The starting design is a 72-residue minibinder against a phasin domain-containing protein from Aurantimonadaceae.

Target sequence: MNMYADAGQAGKEAMDNFIKSVSTVTKGFQQIAAETGEFTKRNYETSTKLLEELAQTRTPDKAIELQSAYAKSFYEAWMSQATKIGELYTNIARESFKPLETNMNKAASYAQDSVQQAA

Starting binder: SLSRHKRAAEEAKRGFERDARFAERMIRRLRRSGRDNRERIRQAEEALRIFRATVRQFQNYIDFVDALEALA

All structures and binding outcomes here are computed predictions, untested by experiment.

The binder lays two helices against a helical, largely hydrophobic surface. On its first helix, L2 and H5 sit near target T83, F16 meets target V25, A93, S96 and F97, and F22 and A23 cover target F18. Its second helix runs from target F18 and V22, under binder F51, past target Y89, under binder Q57, F58 and Y61, to target W78, under binder F64 and L68. Each variant mutates the parent sequence, meaning the best binder so far.

## Variant 1: I50T+Q57G

The way I see it, I50T+Q57G is a large gain for predicted binding. T50 keeps the contact with target V22 and adds V25. G57 gives up the glutamine's packing against target F29 and Y89 but retains the backbone hydrogen bond to Y89. Smaller residues may let the helix settle more comfortably, though neither mutation can be credited alone. Both enter the parent sequence.

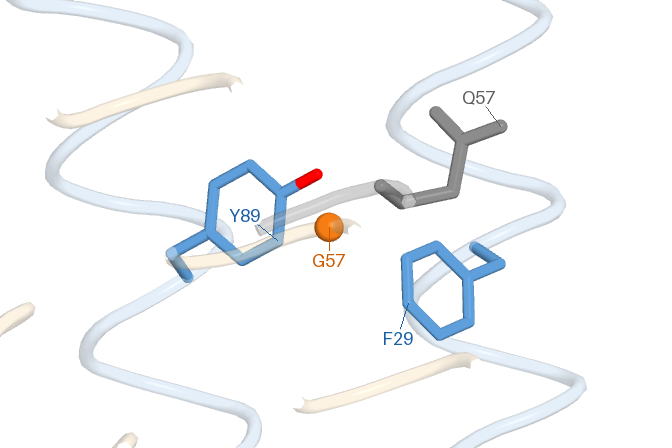
Q57G, with the old side chain in gray, the new residue in orange and target F29 and Y89 in blue. Only one of the repeated predictions is pictured each time, with dashes for its possible hydrogen bonds; the text goes by what most predictions agree on, which may be fewer bonds.

## Variant 2: Y61H+F64D

Summary for Y61H+F64D: a major predicted setback. In the parent, Y61 hydrogen-bonds to the backbone of target A82 and lies against A82, I85, G86 and Y89, while F64 covers target W78 and A82. The variant cannot be placed reliably, plausibly because smaller, more polar residues suit this hydrophobic patch poorly. The pair is dropped.

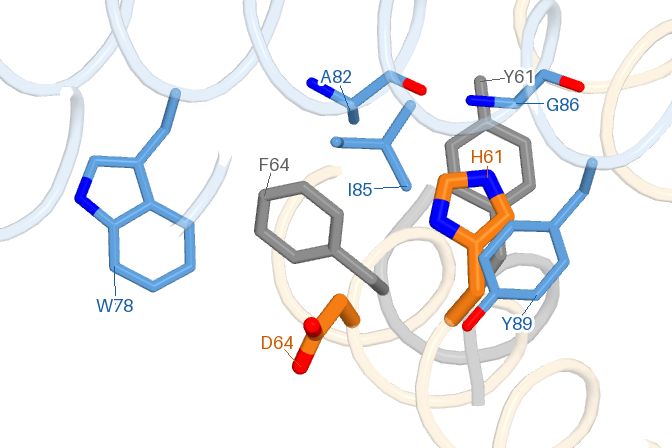
Y61H+F64D beside target W78, A82, I85, G86 and Y89.

## Variant 3: D19M

D19M, when placed in the parent sequence, shifts predicted binding unfavorably. D19 only grazes target F97, L100 and M104, whereas methionine rests against F97 and L100. Elsewhere, binder F64 loses target W78, which may offset the added contact. D19 stays.

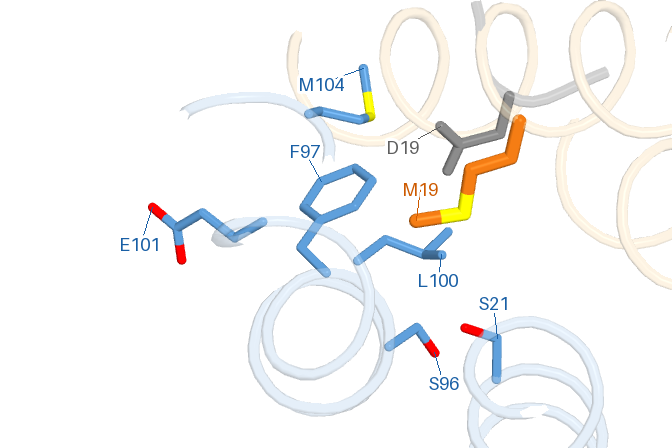
D19M near target F97, L100 and M104.

## Variant 4: H5D

From what the model says, H5D likely diminishes binding. Histidine lies against target T83, G86 and E87, while aspartate only brushes T83 and G86. Its negative charge may be unwelcome near target E87. H5 stays.

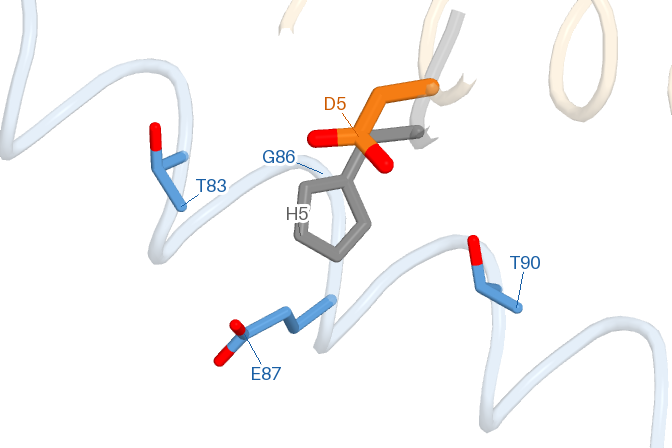
H5D with target T83, G86, E87 and T90.

## Variant 5: R40Y+Q43Y

I read R40Y+Q43Y as a large loss for predicted binding. The parent's R40 touches target M15 and its Q43 touches target I19, but the variant has no dependable placement. Rigid rings may fit poorly where flexible polar side chains sit. Neither is kept.

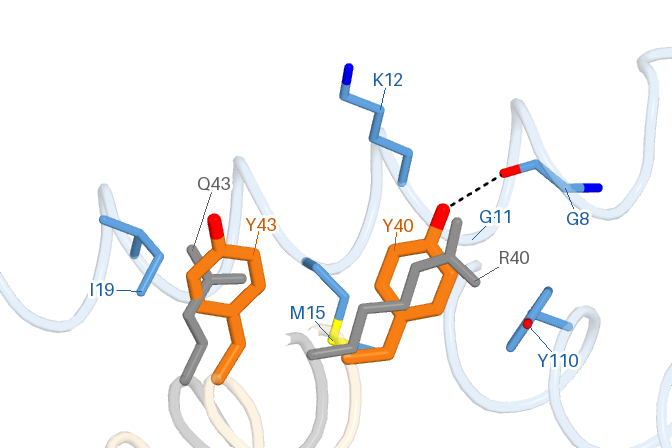
R40Y+Q43Y near target K12, M15 and I19.

## Variant 6: T50W

Summary for T50W: a severe setback in modelled binding. Threonine fits against target V22 and V25, and with tryptophan the binder's position becomes uncertain. The bulky indole probably needs more room than this site offers. T50 stays.

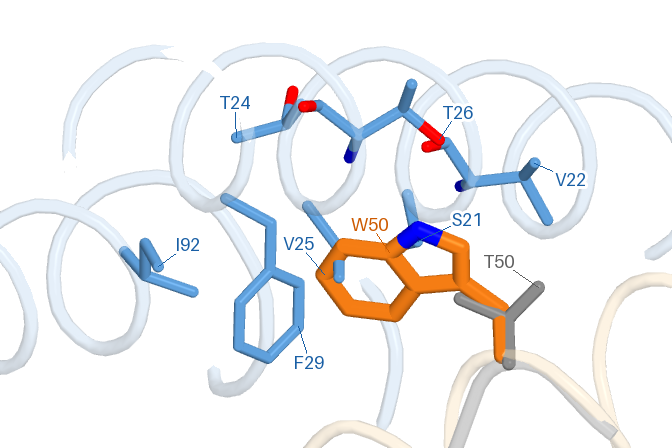
T50W laid onto the parent's pose, near target V22, V25 and F29.

## Variant 7: Q43E

Q43E, introduced into the parent sequence, leaves predicted binding about where it was. Glutamine's packing against target I19 gives way to glancing contact with target M15 and I19, suggesting that this interaction contributes little. The parent is unchanged.

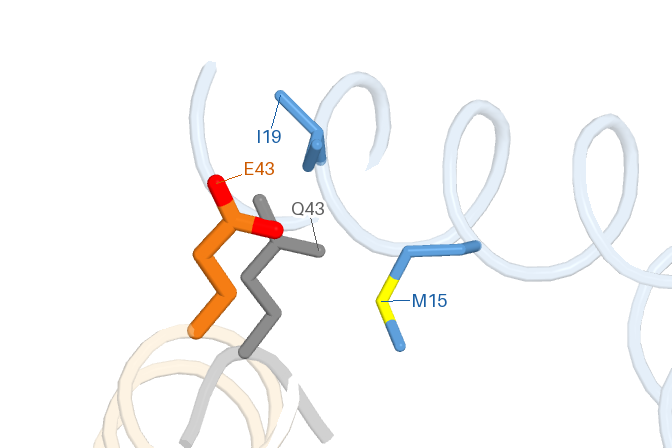
Q43E beside target M15 and I19.

## Variant 8: L68Q

Going by the model, L68Q likely diminishes binding sharply. Leucine contacts target W78 and M79, while glutamine keeps only M79. Binder L71 also loses target Y75, so a polar amide here seems to loosen the end of the helix. L68 stays.

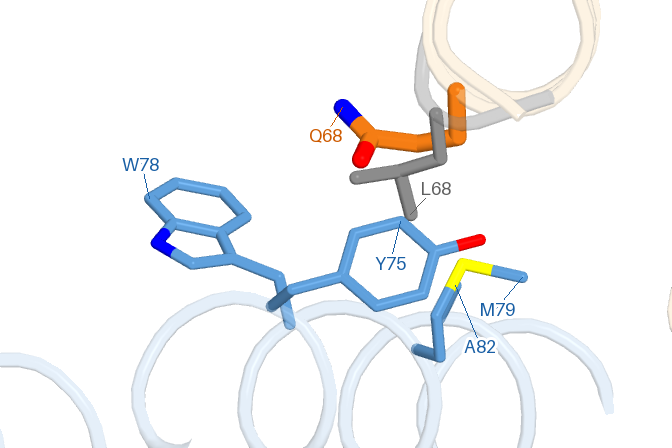
L68Q with target Y75, W78, M79 and A82.

## Variant 9: F51V

The way I see it, F51V is a heavy loss for predicted binding. In the parent, F51 spans target F18, S21 and L100. Valine yields no convincing complex, probably because it is too short to bridge them. F51 stays.

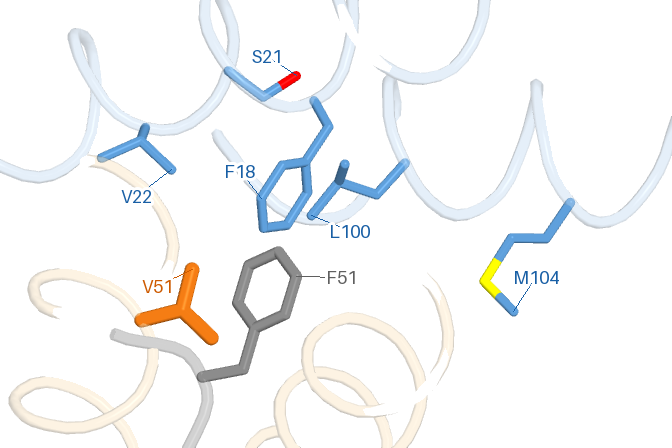
F51V among target F18, S21, V22 and L100.

## Variant 10: F16V+F51Y

Summary for F16V+F51Y: a large predicted setback. The parent's F16 contacts target V25, S96 and F97, and its F51 contacts target F18, S21 and L100. No reliable arrangement emerges for the variant. The missing ring at 16, the added hydroxyl at 51 or both could be responsible, and neither is kept.

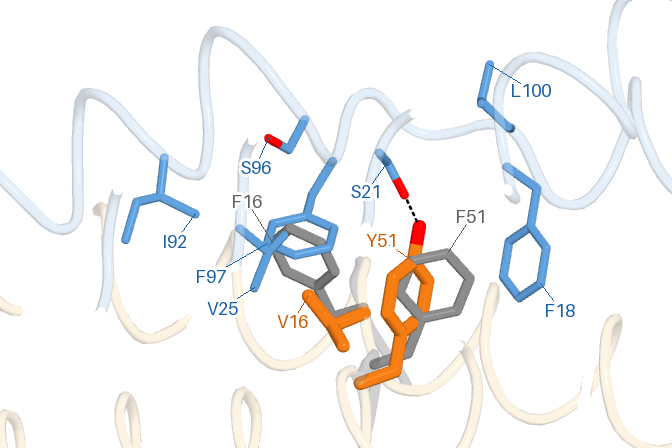
F16V+F51Y near target F18, S21, V25, S96, F97 and L100.

## Variant 11: F16I

F16I, when placed in the parent sequence, shifts predicted binding far for the worse. The ring that meets target V25, S96 and F97 is gone, and the binder no longer seats reliably. Isoleucine is also hydrophobic, so phenylalanine's reach and flat shape appear to matter. F16 stays.

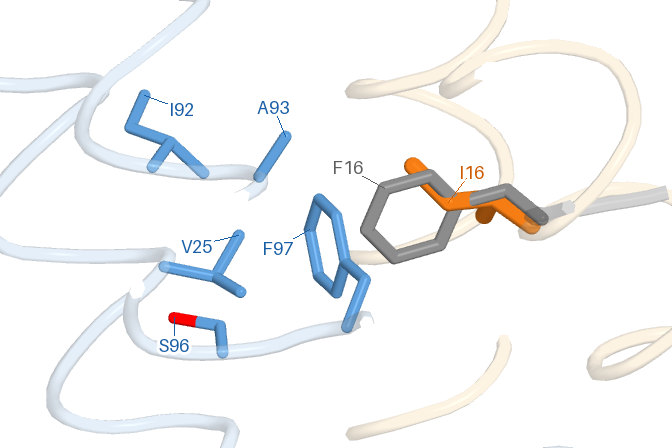
F16I with target V25, A93, S96 and F97.

## Variant 12: Y61V

From what the model says, Y61V likely weakens binding greatly. Valine lacks both the hydroxyl that bonds to the backbone of target A82 and the ring that covers target I85, G86 and Y89. The resulting complex is too uncertain to show which loss matters more. Y61 stays.

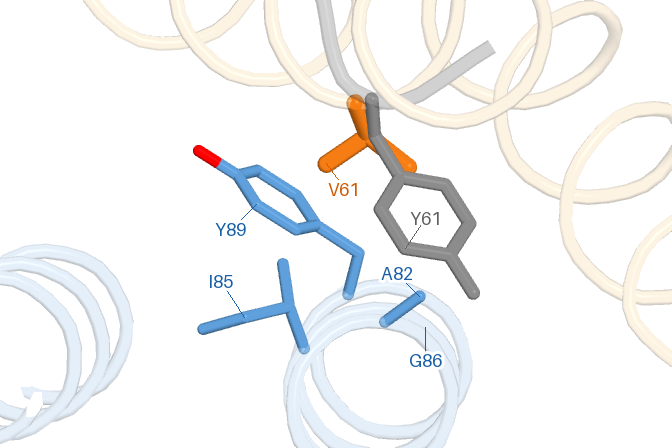
Y61V beside target A82, I85, G86 and Y89.

## Variant 13: G15I+A72F

To my eye, G15I+A72F is a large loss for computed binding. G15 only skims target F97, as A72 does target Y75, and the variant has no trustworthy placement. Added bulk may crowd the interface, but such faint contacts do not settle the cause. Both mutations are dropped.

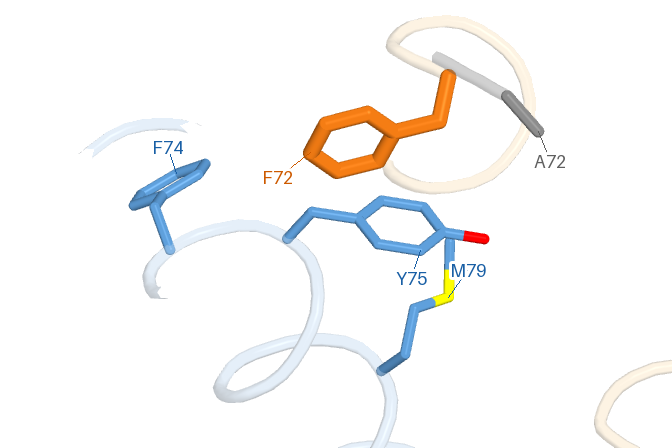
A72F near target F74, Y75 and M79.

## Variant 14: T54A

Summary for T54A: a predicted improvement. Threonine touches target V25 and F29, while alanine touches only F29, so the contacts do not explain the gain. Alanine's small size and stronger preference for helices may help. T54A joins the parent sequence.

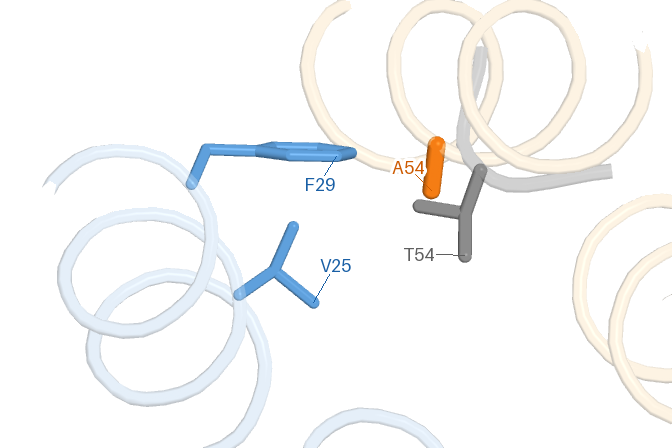
T54A with target V25 and F29.

## Variant 15: D19L

Placed in the parent sequence, D19L shifts modelled binding unfavorably. Aspartate skims target F97 and L100, whereas leucine presses against both and M104. Meanwhile binder F16 loses target S96, and binder F51 trades target S21 for V22. As with methionine, extra packing here may disturb the fit elsewhere. D19 stays.

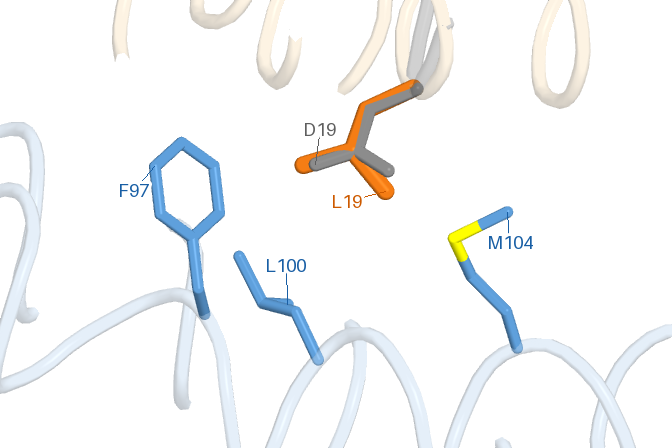
D19L near target F97, L100 and M104, with the old binder laid onto the new pose.

## Variant 16: F58Y

According to the model, F58Y likely enhances binding. The ring still rests against target Y89, and tyrosine adds hydrogen bonds to the backbone of target Y89 and A93. The hydroxyl plausibly supplies a polar anchor at no cost in packing. F58Y joins the parent sequence.

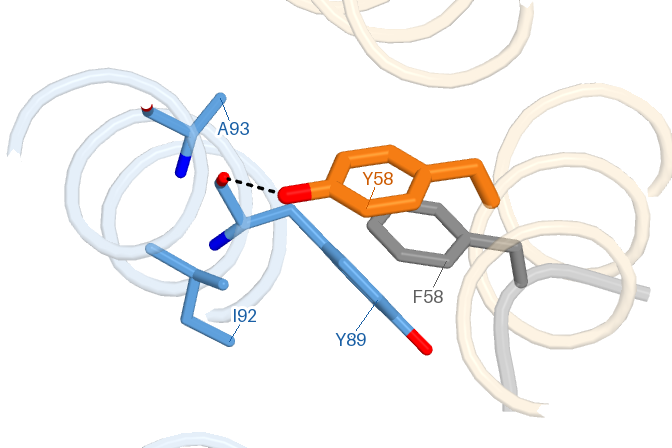
F58Y beside target Y89, I92 and A93.

## Variant 17: D19M+A47L

The way I see it, D19M+A47L is a loss for predicted binding. Position 19 adds target F97 to its contact with L100, and position 47 adds target V22 to F18, but binder A23 loses target F18. D19M alone is unfavorable in an earlier parent, so the share due to A47L is unclear. Neither is kept.

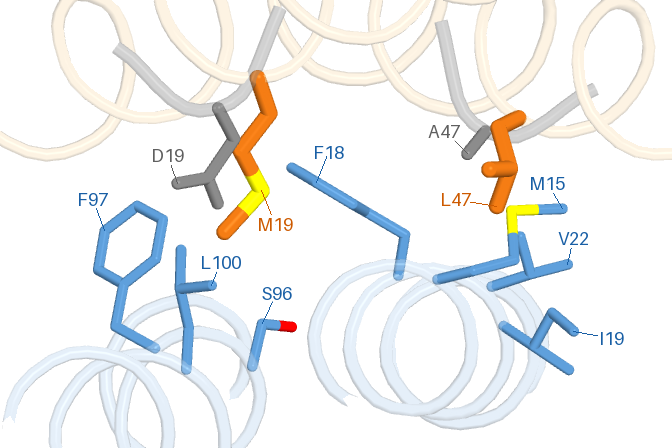
D19M+A47L with target F18, V22, F97 and L100.

## Variant 18: H5P+R35G

Summary for H5P+R35G: a roughly neutral change in predicted binding. H5 contacts target G86 and E87, while proline only brushes G86. Binder position 35, in the loop, makes no lasting target contact either way. Unless R35G masks a cost, histidine's packing seems dispensable, which points toward charge as the trouble with H5D. The parent is unchanged.

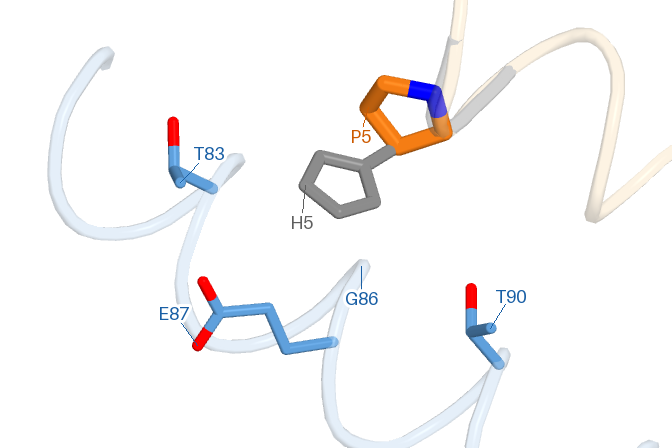
H5P near target T83, G86, E87 and T90.

## The resulting design

The best design carries I50T+T54A+Q57G+F58Y. It has a confidently modelled interface and is predicted to bind far better than the start.

Final sequence: SLSRHKRAAEEAKRGFERDARFAERMIRRLRRSGRDNRERIRQAEEALRTFRAAVRGYQNYIDFVDALEALA

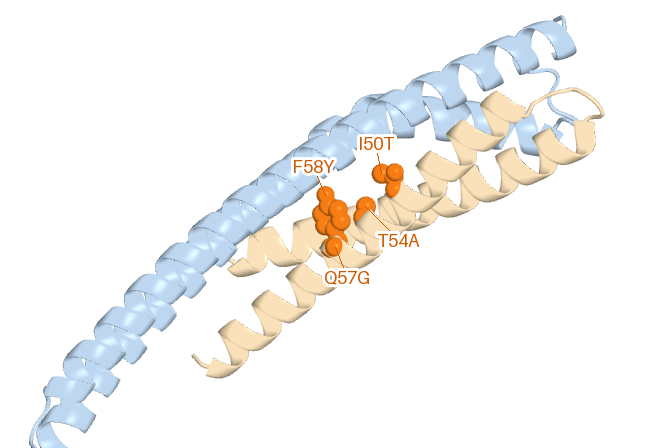
The whole final complex, with the target in pale blue, the binder in pale orange and side chains that differ from the start as orange spheres.

Against this target, the predictions favor large hydrophobic anchors on the binder: F16 against target V25, S96 and F97, F51 against target F18 and S21, Y61 across target A82 to Y89, and L68 against target W78 and M79. Tyrosine suits binder positions 58 and 61, where it can both pack and hydrogen-bond to the target's backbone. Between the anchors, the favored binder residues are small: alanine at 54, and threonine at 50 with glycine at 57, the latter two introduced only as a pair.

The predictions disfavor branched aliphatic replacements for the rings at binder positions 16, 51 and 61, as well as glutamine at 68, tryptophan at 50 and aspartate at 5. Paired bulky mutations at 40 and 43, or at 15 and 72, also fare badly. At binder position 19, aspartate is preferred to methionine or leucine even though both touch more of the target, so a new contact needs weighing against what shifts across the rest of the interface.